Interviewer: The target is a bacterial Roadblock/LAMTOR2 domain-containing protein: MEKIQQILKNLSQELPGYVAGAIVEGEEGLTVVEERKVPDIDVQISAAYSVESLKFQERIVSSLNSSDKPKFILSISNNYLIITQPINNSNFYLHIITNREKSSLGIIIALLSRYEQILNKAISDWVL

The starting minibinder has 68 residues: MSEQTKEIIREFIDALADDDDEKEELEDFLLSDEGVQLTVTEKGTIIISIDDKIVAIYDVNKGRLRLV

In silico complex, binder last:
Amino acid sequence: MEKIQQILKNLSQELPGYVAGAIVEGEEGLTVVEERKVPDIDVQISAAYSVESLKFQERIVSSLNSSDKPKFILSISNNYLIITQPINNSNFYLHIITNREKSSLGIIIALLSRYEQILNKAISDWVL
Amino acid sequence: MSEQTKEIIREFIDALADDDDEKEELEDFLLSDEGVQLTVTEKGTIIISIDDKIVAIYDVNKGRLRLV
């Protein structure tokens, strides 16, 4: 738990435009760990909705190609880019809110790919 | 993610908000909690949704956009 919190805090400091983030368990959509740079943003509610949306997309993707899986969902709002992705081989999801004007999608995708791997290992160690 | 997939996502994002009228229209969706979502898959499919309804599917490998 403390390692996972530290990993998310490191991501919050490395990602330009970071607003808030959460690690969410997929069974009930509950936030396990969160890190807010902007305290007024309710990342827990945003994450719960986004995880449910991603779970719905998993069914659609599987129906199009049974060997395919969602890599991430990008939600585009006026002020935010919001990314939700599964942490592979786990029942957990990474949910990130960034300021649209201060962020770069290419940097977001690259950092989240690297941090997914770090989080995957940390979660595997924690659960076992 | 492949560099091709990243480039296509940038193109979709840029196309969605190219001019001030389109930016304002997208803002109206966000005020209603209706937004544009892109689901990017491991095998290079991009599913485009508005208000949780799929409106288009793009296959990166085939270079085709299909309206739904």

Where do they meet?

Designer: Binder residues 36–42 pair, backbone to backbone, along target Lys69–Ile76, while side chains reach the target helix spanning Ser53–Leu64. Every structure and outcome here is a computed estimate, not a measurement. Each candidate puts binder substitutions into the best design so far, the reference.

Interviewer: Binder Val40, Glu42 and Lys43 line target Ser67–Phe72. If we make Val40→Met/Glu42→Pro/Lys43→Leu, do we lose affinity?

Designer: Yes, predicted affinity falls sharply, and no reliable pose emerges. Proline lacks an amide hydrogen and may break the pairing, though its effect isn't isolated.

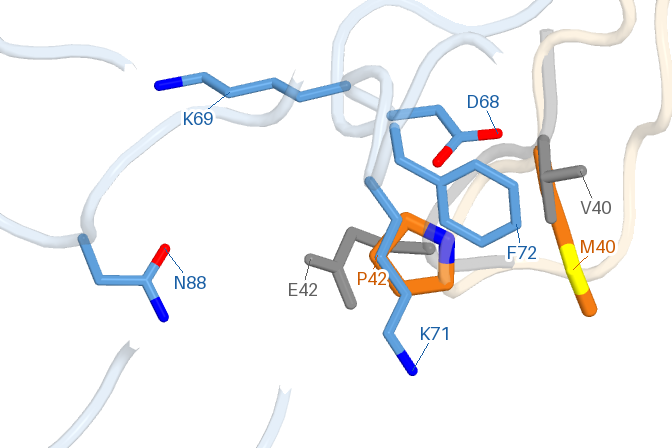
Glu42→Pro/Val40→Met near target Asp68, Lys69 and Phe72, with old side chains gray, new ones orange and target residues blue. These views use one predicted model apiece and draw its polar contacts as dashes; the discussion ignores those that don't recur across predictions.

Interviewer: Evaluate Ser2→Arg/Ala15→Val, at positions without lasting target contacts.

Designer: It probably matches the reference. Neither new side chain settles against the target.

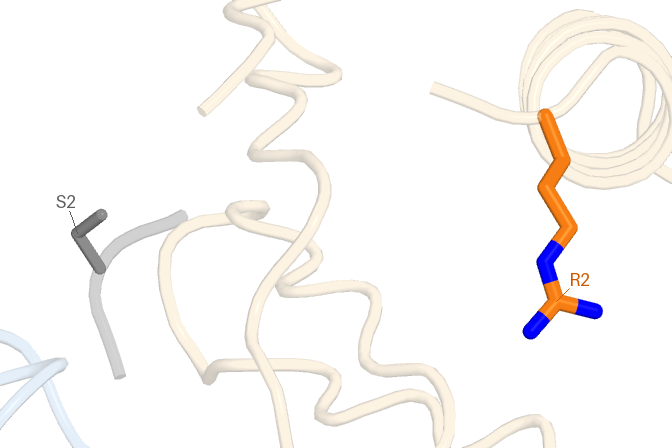
Ser2→Arg, with the old binder overlaid on the new pose and no target residue near enough to draw.

Interviewer: Predict the consequence of Glu3→Lys/Gln4→Thr/Ser32→Glu, at loop positions also lacking steady partners.

Designer: Probably stronger engagement, making this the reference. The pose shifts: Lys3 hydrogen-bonds to target Arg100 and Ser103, Thr4 grazes Arg100, and Glu32 stays free. Binder Thr5 and Ile8 also reach Arg100, so the set may help by recruiting the first helix.

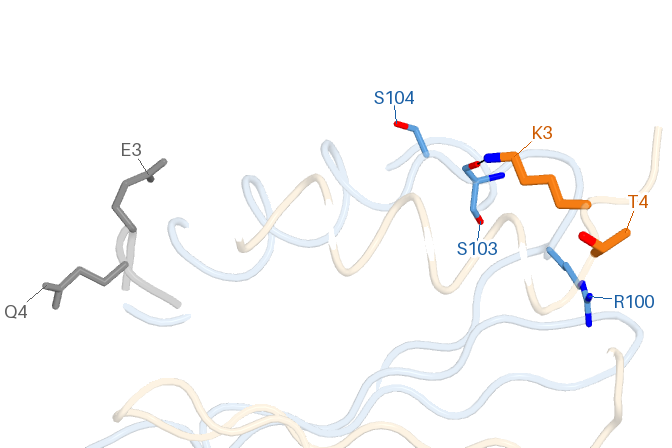
Glu3→Lys/Gln4→Thr near target Arg100 and Ser103, with the old binder overlaid on the new pose.

Interviewer: Binder Phe12 touches target Phe72, Leu74, Leu105 and Ile109; Ala15 skims Gly106 and Ile109. Should Phe12→Leu/Ala15→Val enter affinity maturation?

Designer: Yes; predicted binding improves greatly, and both carry forward. Leu12 keeps Phe72, while Val15 nestles against Gly106 and Ile109. Redistributing hydrophobic bulk may seat the helix better.

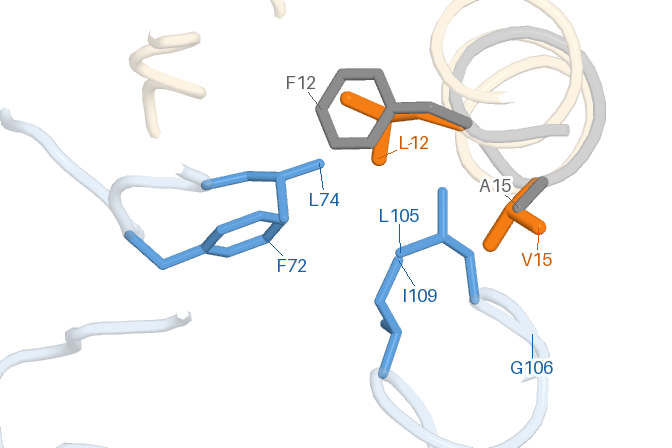
Phe12→Leu/Ala15→Val near target Phe72, Leu105 and Ile109.

Interviewer: Binder Ser2 now hydrogen-bonds to target Glu101, and Gly35 brushes Ile76. Does Ser2→Arg/Gly35→Glu cost affinity?

Designer: No, predicted affinity rises, and this becomes the reference. Arg2 forms a salt bridge with Glu101, despite target Arg100 nearby, and both new residues hydrogen-bond to target Asn78. Either could help; the earlier shift apparently brings partners within arginine's reach.

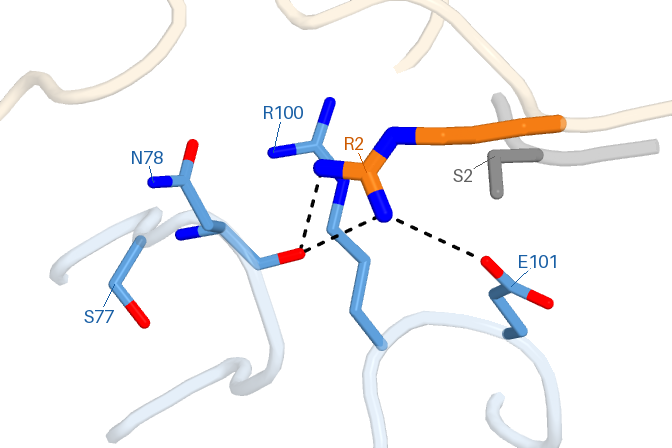
Ser2→Arg near target Asn78, Arg100 and Glu101.

Interviewer: Binder Ile8 sits among target Ile76, Leu81, Arg100 and Leu105; Leu38 lies against Leu74. Evaluate Ile8→Thr/Leu38→Trp.

Designer: It probably underperforms the reference badly. Thr8 hydrogen-bonds to Arg100 but loses Leu105, and Trp38 retains only backbone pairing. Lost hydrophobic packing is the likely cost.

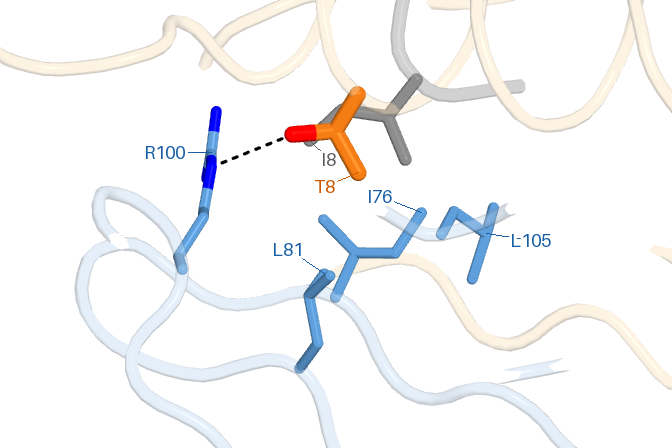
Ile8→Thr near target Ile76, Leu81, Arg100 and Leu105.

Interviewer: Binder Gln37 hydrogen-bonds to target Ser53 and touches Ile73; Glu42's backbone holds Asp68 and Lys69. Predict the effect of Gln37→Met/Glu42→Gln.

Designer: Probably unchanged engagement, so the reference stays. Met37 keeps Ile73 and trades Ser53 for packing against target Gln57, perhaps an even exchange. Gln42 preserves the backbone bonds.

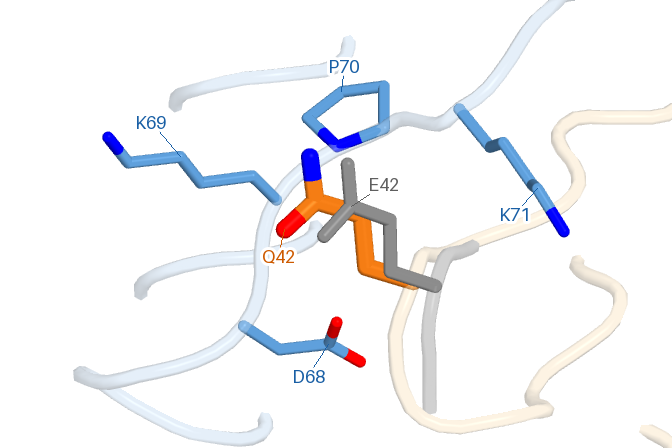
Glu42→Gln near target Asp68, Lys69 and Lys71.

Interviewer: Binder Arg2 pairs with target Glu101, and Thr5 contacts Ile76 and Arg100. Should Arg2→Asp/Thr5→Asp advance?

Designer: No; it is predicted to undermine binding severely. Asp5 gains a salt bridge to Arg100 but loses Ile76, while Asp2 puts negative charge beside Glu101. Repulsion and lost packing plausibly outweigh the gain.

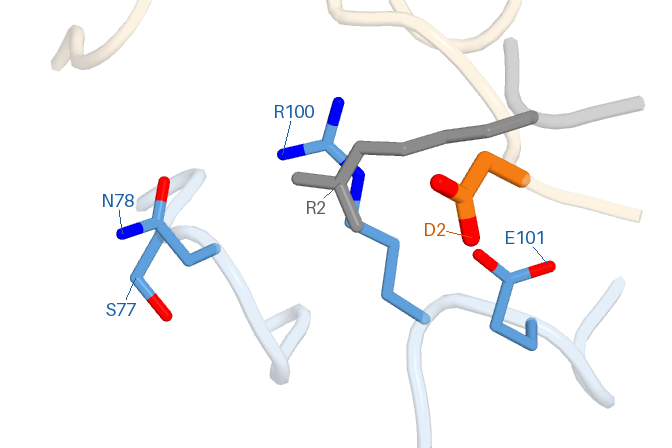
Arg2→Asp near target Arg100 and Glu101.

Interviewer: Binder Leu12 now rests on target Leu105, and Thr39 on Gln57 and Ile73. With Leu12→Ala/Thr39→Ser, do we lose affinity?

Designer: Yes, modelled affinity falls. Ala12 scarcely reaches Leu105; Ser39 keeps a hydrogen bond to Gln57 but loses Ile73. Both remove carbon that probably fills the interface.

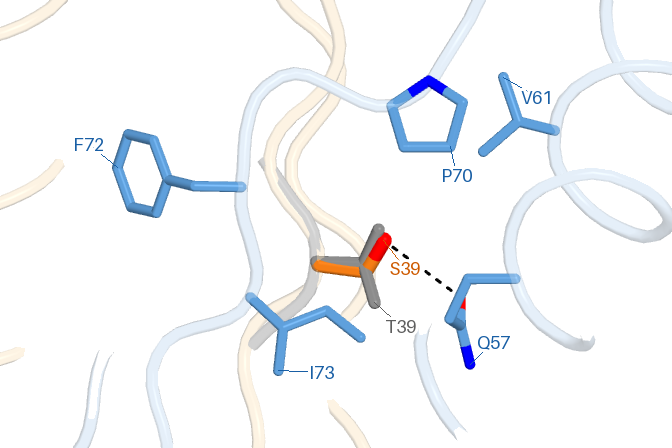
Thr39→Ser near target Gln57 and Ile73.

Interviewer: Binder Leu38 meets target Leu74, and Ile54 meets Ile60. Evaluate Leu38→Ile/Ile54→Trp.

Designer: It probably falls far below the reference. Ile38 retains Leu74, and Trp54 adds target Leu64, but binder Ile47 and Ile57 both lose it. The bulky ring may displace them.

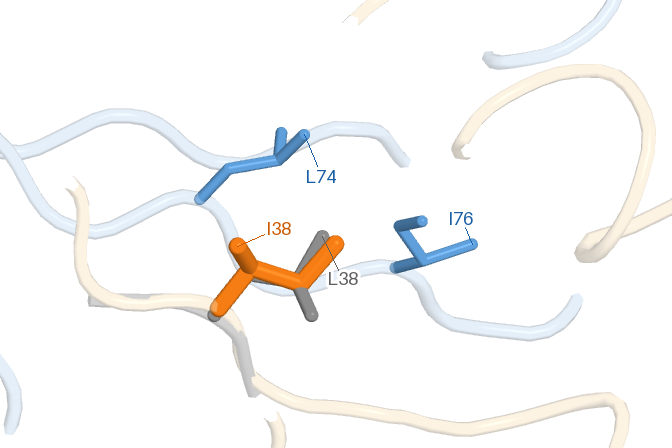
Leu38→Ile near target Leu74 and Ile76.

Interviewer: Binder Thr4 grazes target Arg100; Glu42 lies along Asp68, Lys69 and Lys71. Predict the consequence of Thr4→Asp/Glu42→Tyr.

Designer: Probably no change in engagement, so neither is kept. Asp4 remains peripheral, and Tyr42 adds target Pro70 and Asn88 without evident benefit. Position 42 seems to work mainly through its backbone.

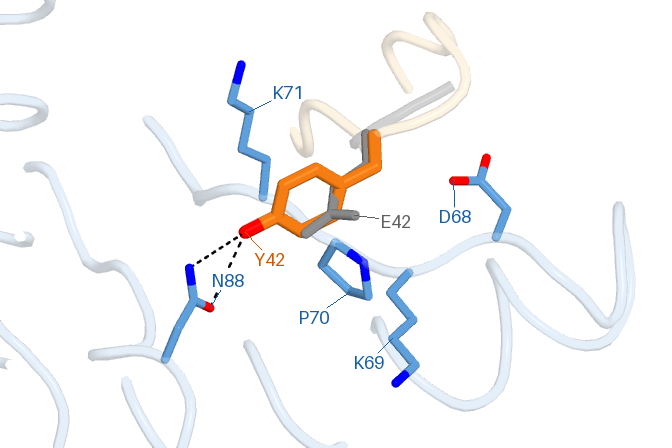
Glu42→Tyr near target Lys69, Pro70 and Asn88.

Interviewer: Binder Leu16 and Glu24 lack steady partners, while Gln37 meets target Ser53 and Ile73. Should Leu16→Tyr/Glu24→Val/Gln37→Ile go forward?

Designer: No; predicted binding weakens. Tyr16 reaches target Phe72 and Val24 stays clear, but Ile37 loses the Ser53 bond and only skims the strand. Unlike methionine, it offers little packing in return, which may matter.

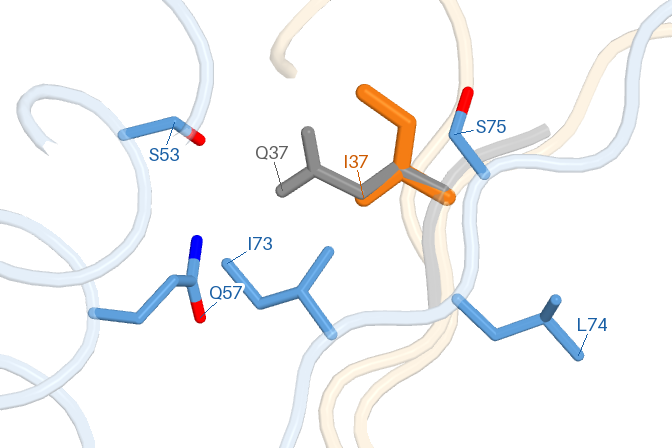
Gln37→Ile near target Ser53, Ile73 and Ser75.

Interviewer: Binder Thr5 touches target Ile76 and Arg100, Gln37 Ser53 and Ile73, and Leu38 Leu74. Does Thr5→Glu/Gln37→Asn/Leu38→Ile cost affinity?

Designer: Yes, expected affinity drops. Glu5 forms a salt bridge with Arg100 but leaves Ile76, which Ile38 picks up. The shorter Asn37 bonds to target Ser75 instead. The new contacts apparently don't repay those lost.

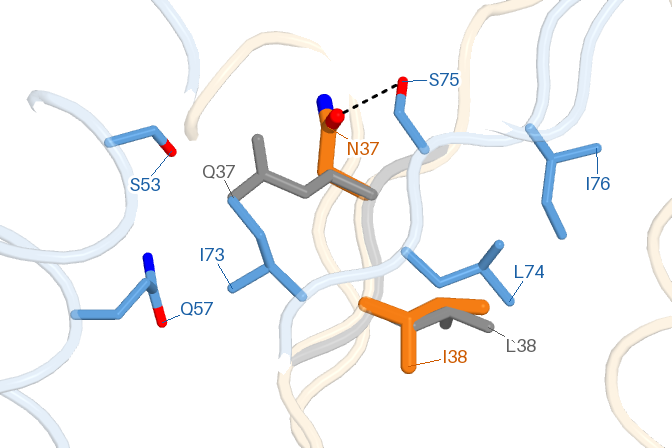
Gln37→Asn/Leu38→Ile near target Ser53, Leu74 and Ser75.

Interviewer: Binder Arg2 bonds to target Asn78 and Glu101, and Thr5 to Arg100; Thr45 brushes Asp68. Evaluate Arg2→Tyr/Thr5→Leu/Thr45→Tyr.

Designer: It probably underperforms the reference. Both tyrosines make only glancing contact, and Leu5 touches target Ile76 without bonding to Arg100. Losing those polar links is a plausible cause.

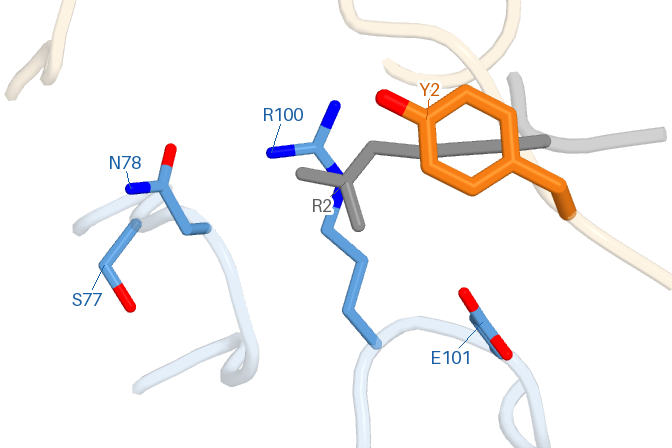
Arg2→Tyr near target Asn78, Arg100 and Glu101.

Interviewer: Binder Glu34 forms a salt bridge with target Arg100, and Arg66 skims Leu64. Predict the effect of Glu34→Gly/Arg66→Thr.

Designer: Probably similar engagement, leaving the reference in place. Thr66 has no lasting partner. Gly34 gives up the bridge, but binder Asp33 takes it over, perhaps compensating.

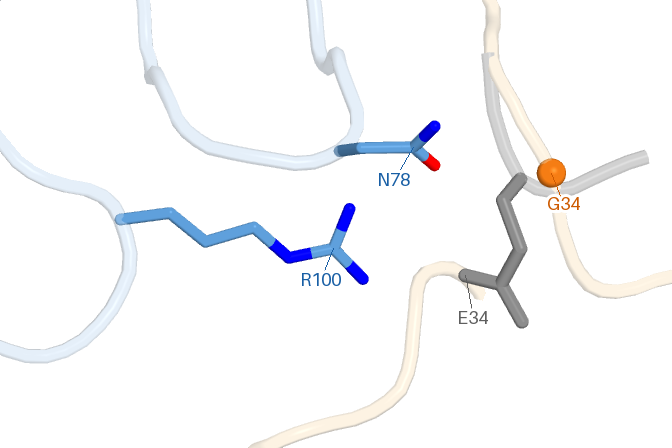
Glu34→Gly near target Asn78 and Arg100.

Interviewer: Binder Val36 contacts target Ile76, Lys43 contacts Ser67 and Asp68, and Ile57 contacts Leu64. Should Val36→Phe/Lys43→Thr/Ile57→Trp enter maturation?

Designer: No; computed binding declines. Phe36 keeps its backbone bond but loses Ile76 packing, as does binder Thr5. Thr43 trades Ser67 for another Asp68 bond, and Trp57 retains Leu64. A poorer fit around Ile76 may contribute.

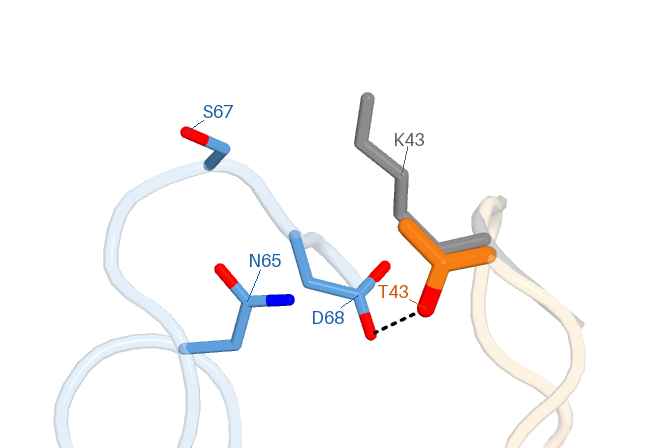
Lys43→Thr near target Ser67 and Asp68.

Interviewer: Binder Lys3's backbone bonds to target Arg100, and Glu11 leans on Leu105. If we make Lys3→Glu/Glu11→Gln, do we lose affinity?

Designer: No, predicted affinity holds, and the reference stands. Both contacts survive, presumably because neither needs a particular charge.

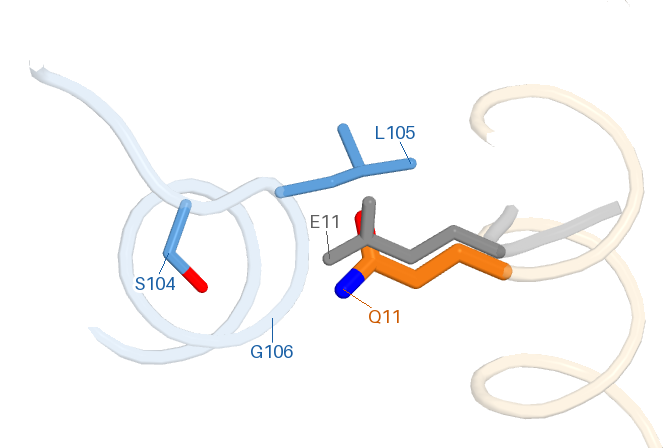
Glu11→Gln near target Ser104, Leu105 and Gly106.

Interviewer: Which design is best overall?

Designer: The one carrying Ser2→Arg/Glu3→Lys/Gln4→Thr/Phe12→Leu/Ala15→Val/Ser32→Glu/Gly35→Glu. Its interface is confidently modelled, and its predicted binding far exceeds the starting design's: MRKTTKEIIRELIDVLADDDDEKEELEDFLLEDEEVQLTVTEKGTIIISIDDKIVAIYDVNKGRLRLV

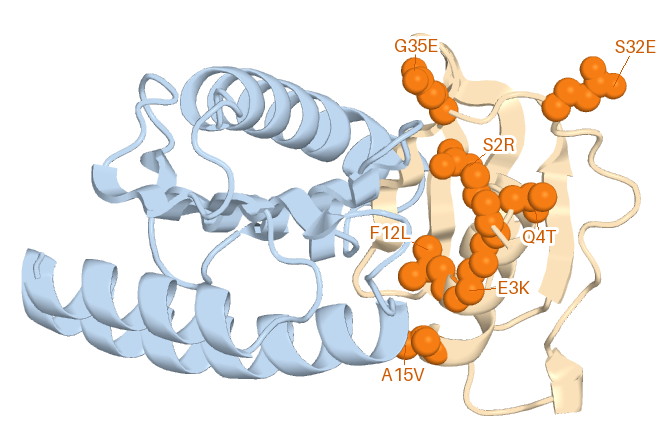
The final complex, with the target pale blue, the binder pale orange and substituted side chains as orange spheres.

Interviewer: What does this target want from a binder?

Designer: The predictions favor intact backbone pairing along binder 36–42, with moderately sized hydrophobic residues at 36, 38 and 40, glutamine or methionine at 37, and threonine at 39. They also favor aliphatic Ile8, Leu12 and Val15 against the target patch of Ile76, Leu105 and Ile109. Beside it, binder Arg2, Thr5 and Glu35 supply polar partners for target Glu101, Arg100 and Asn78.

Binder positions 3, 11, 34 and 42 look tolerant, proline at 42 aside. The predictions discourage aromatic bulk at 36, 38, 54 and 57, smaller residues at 8 and 39, alanine at 12, and acids at 2 and 5. Each preference is inferred from substitutions made in groups.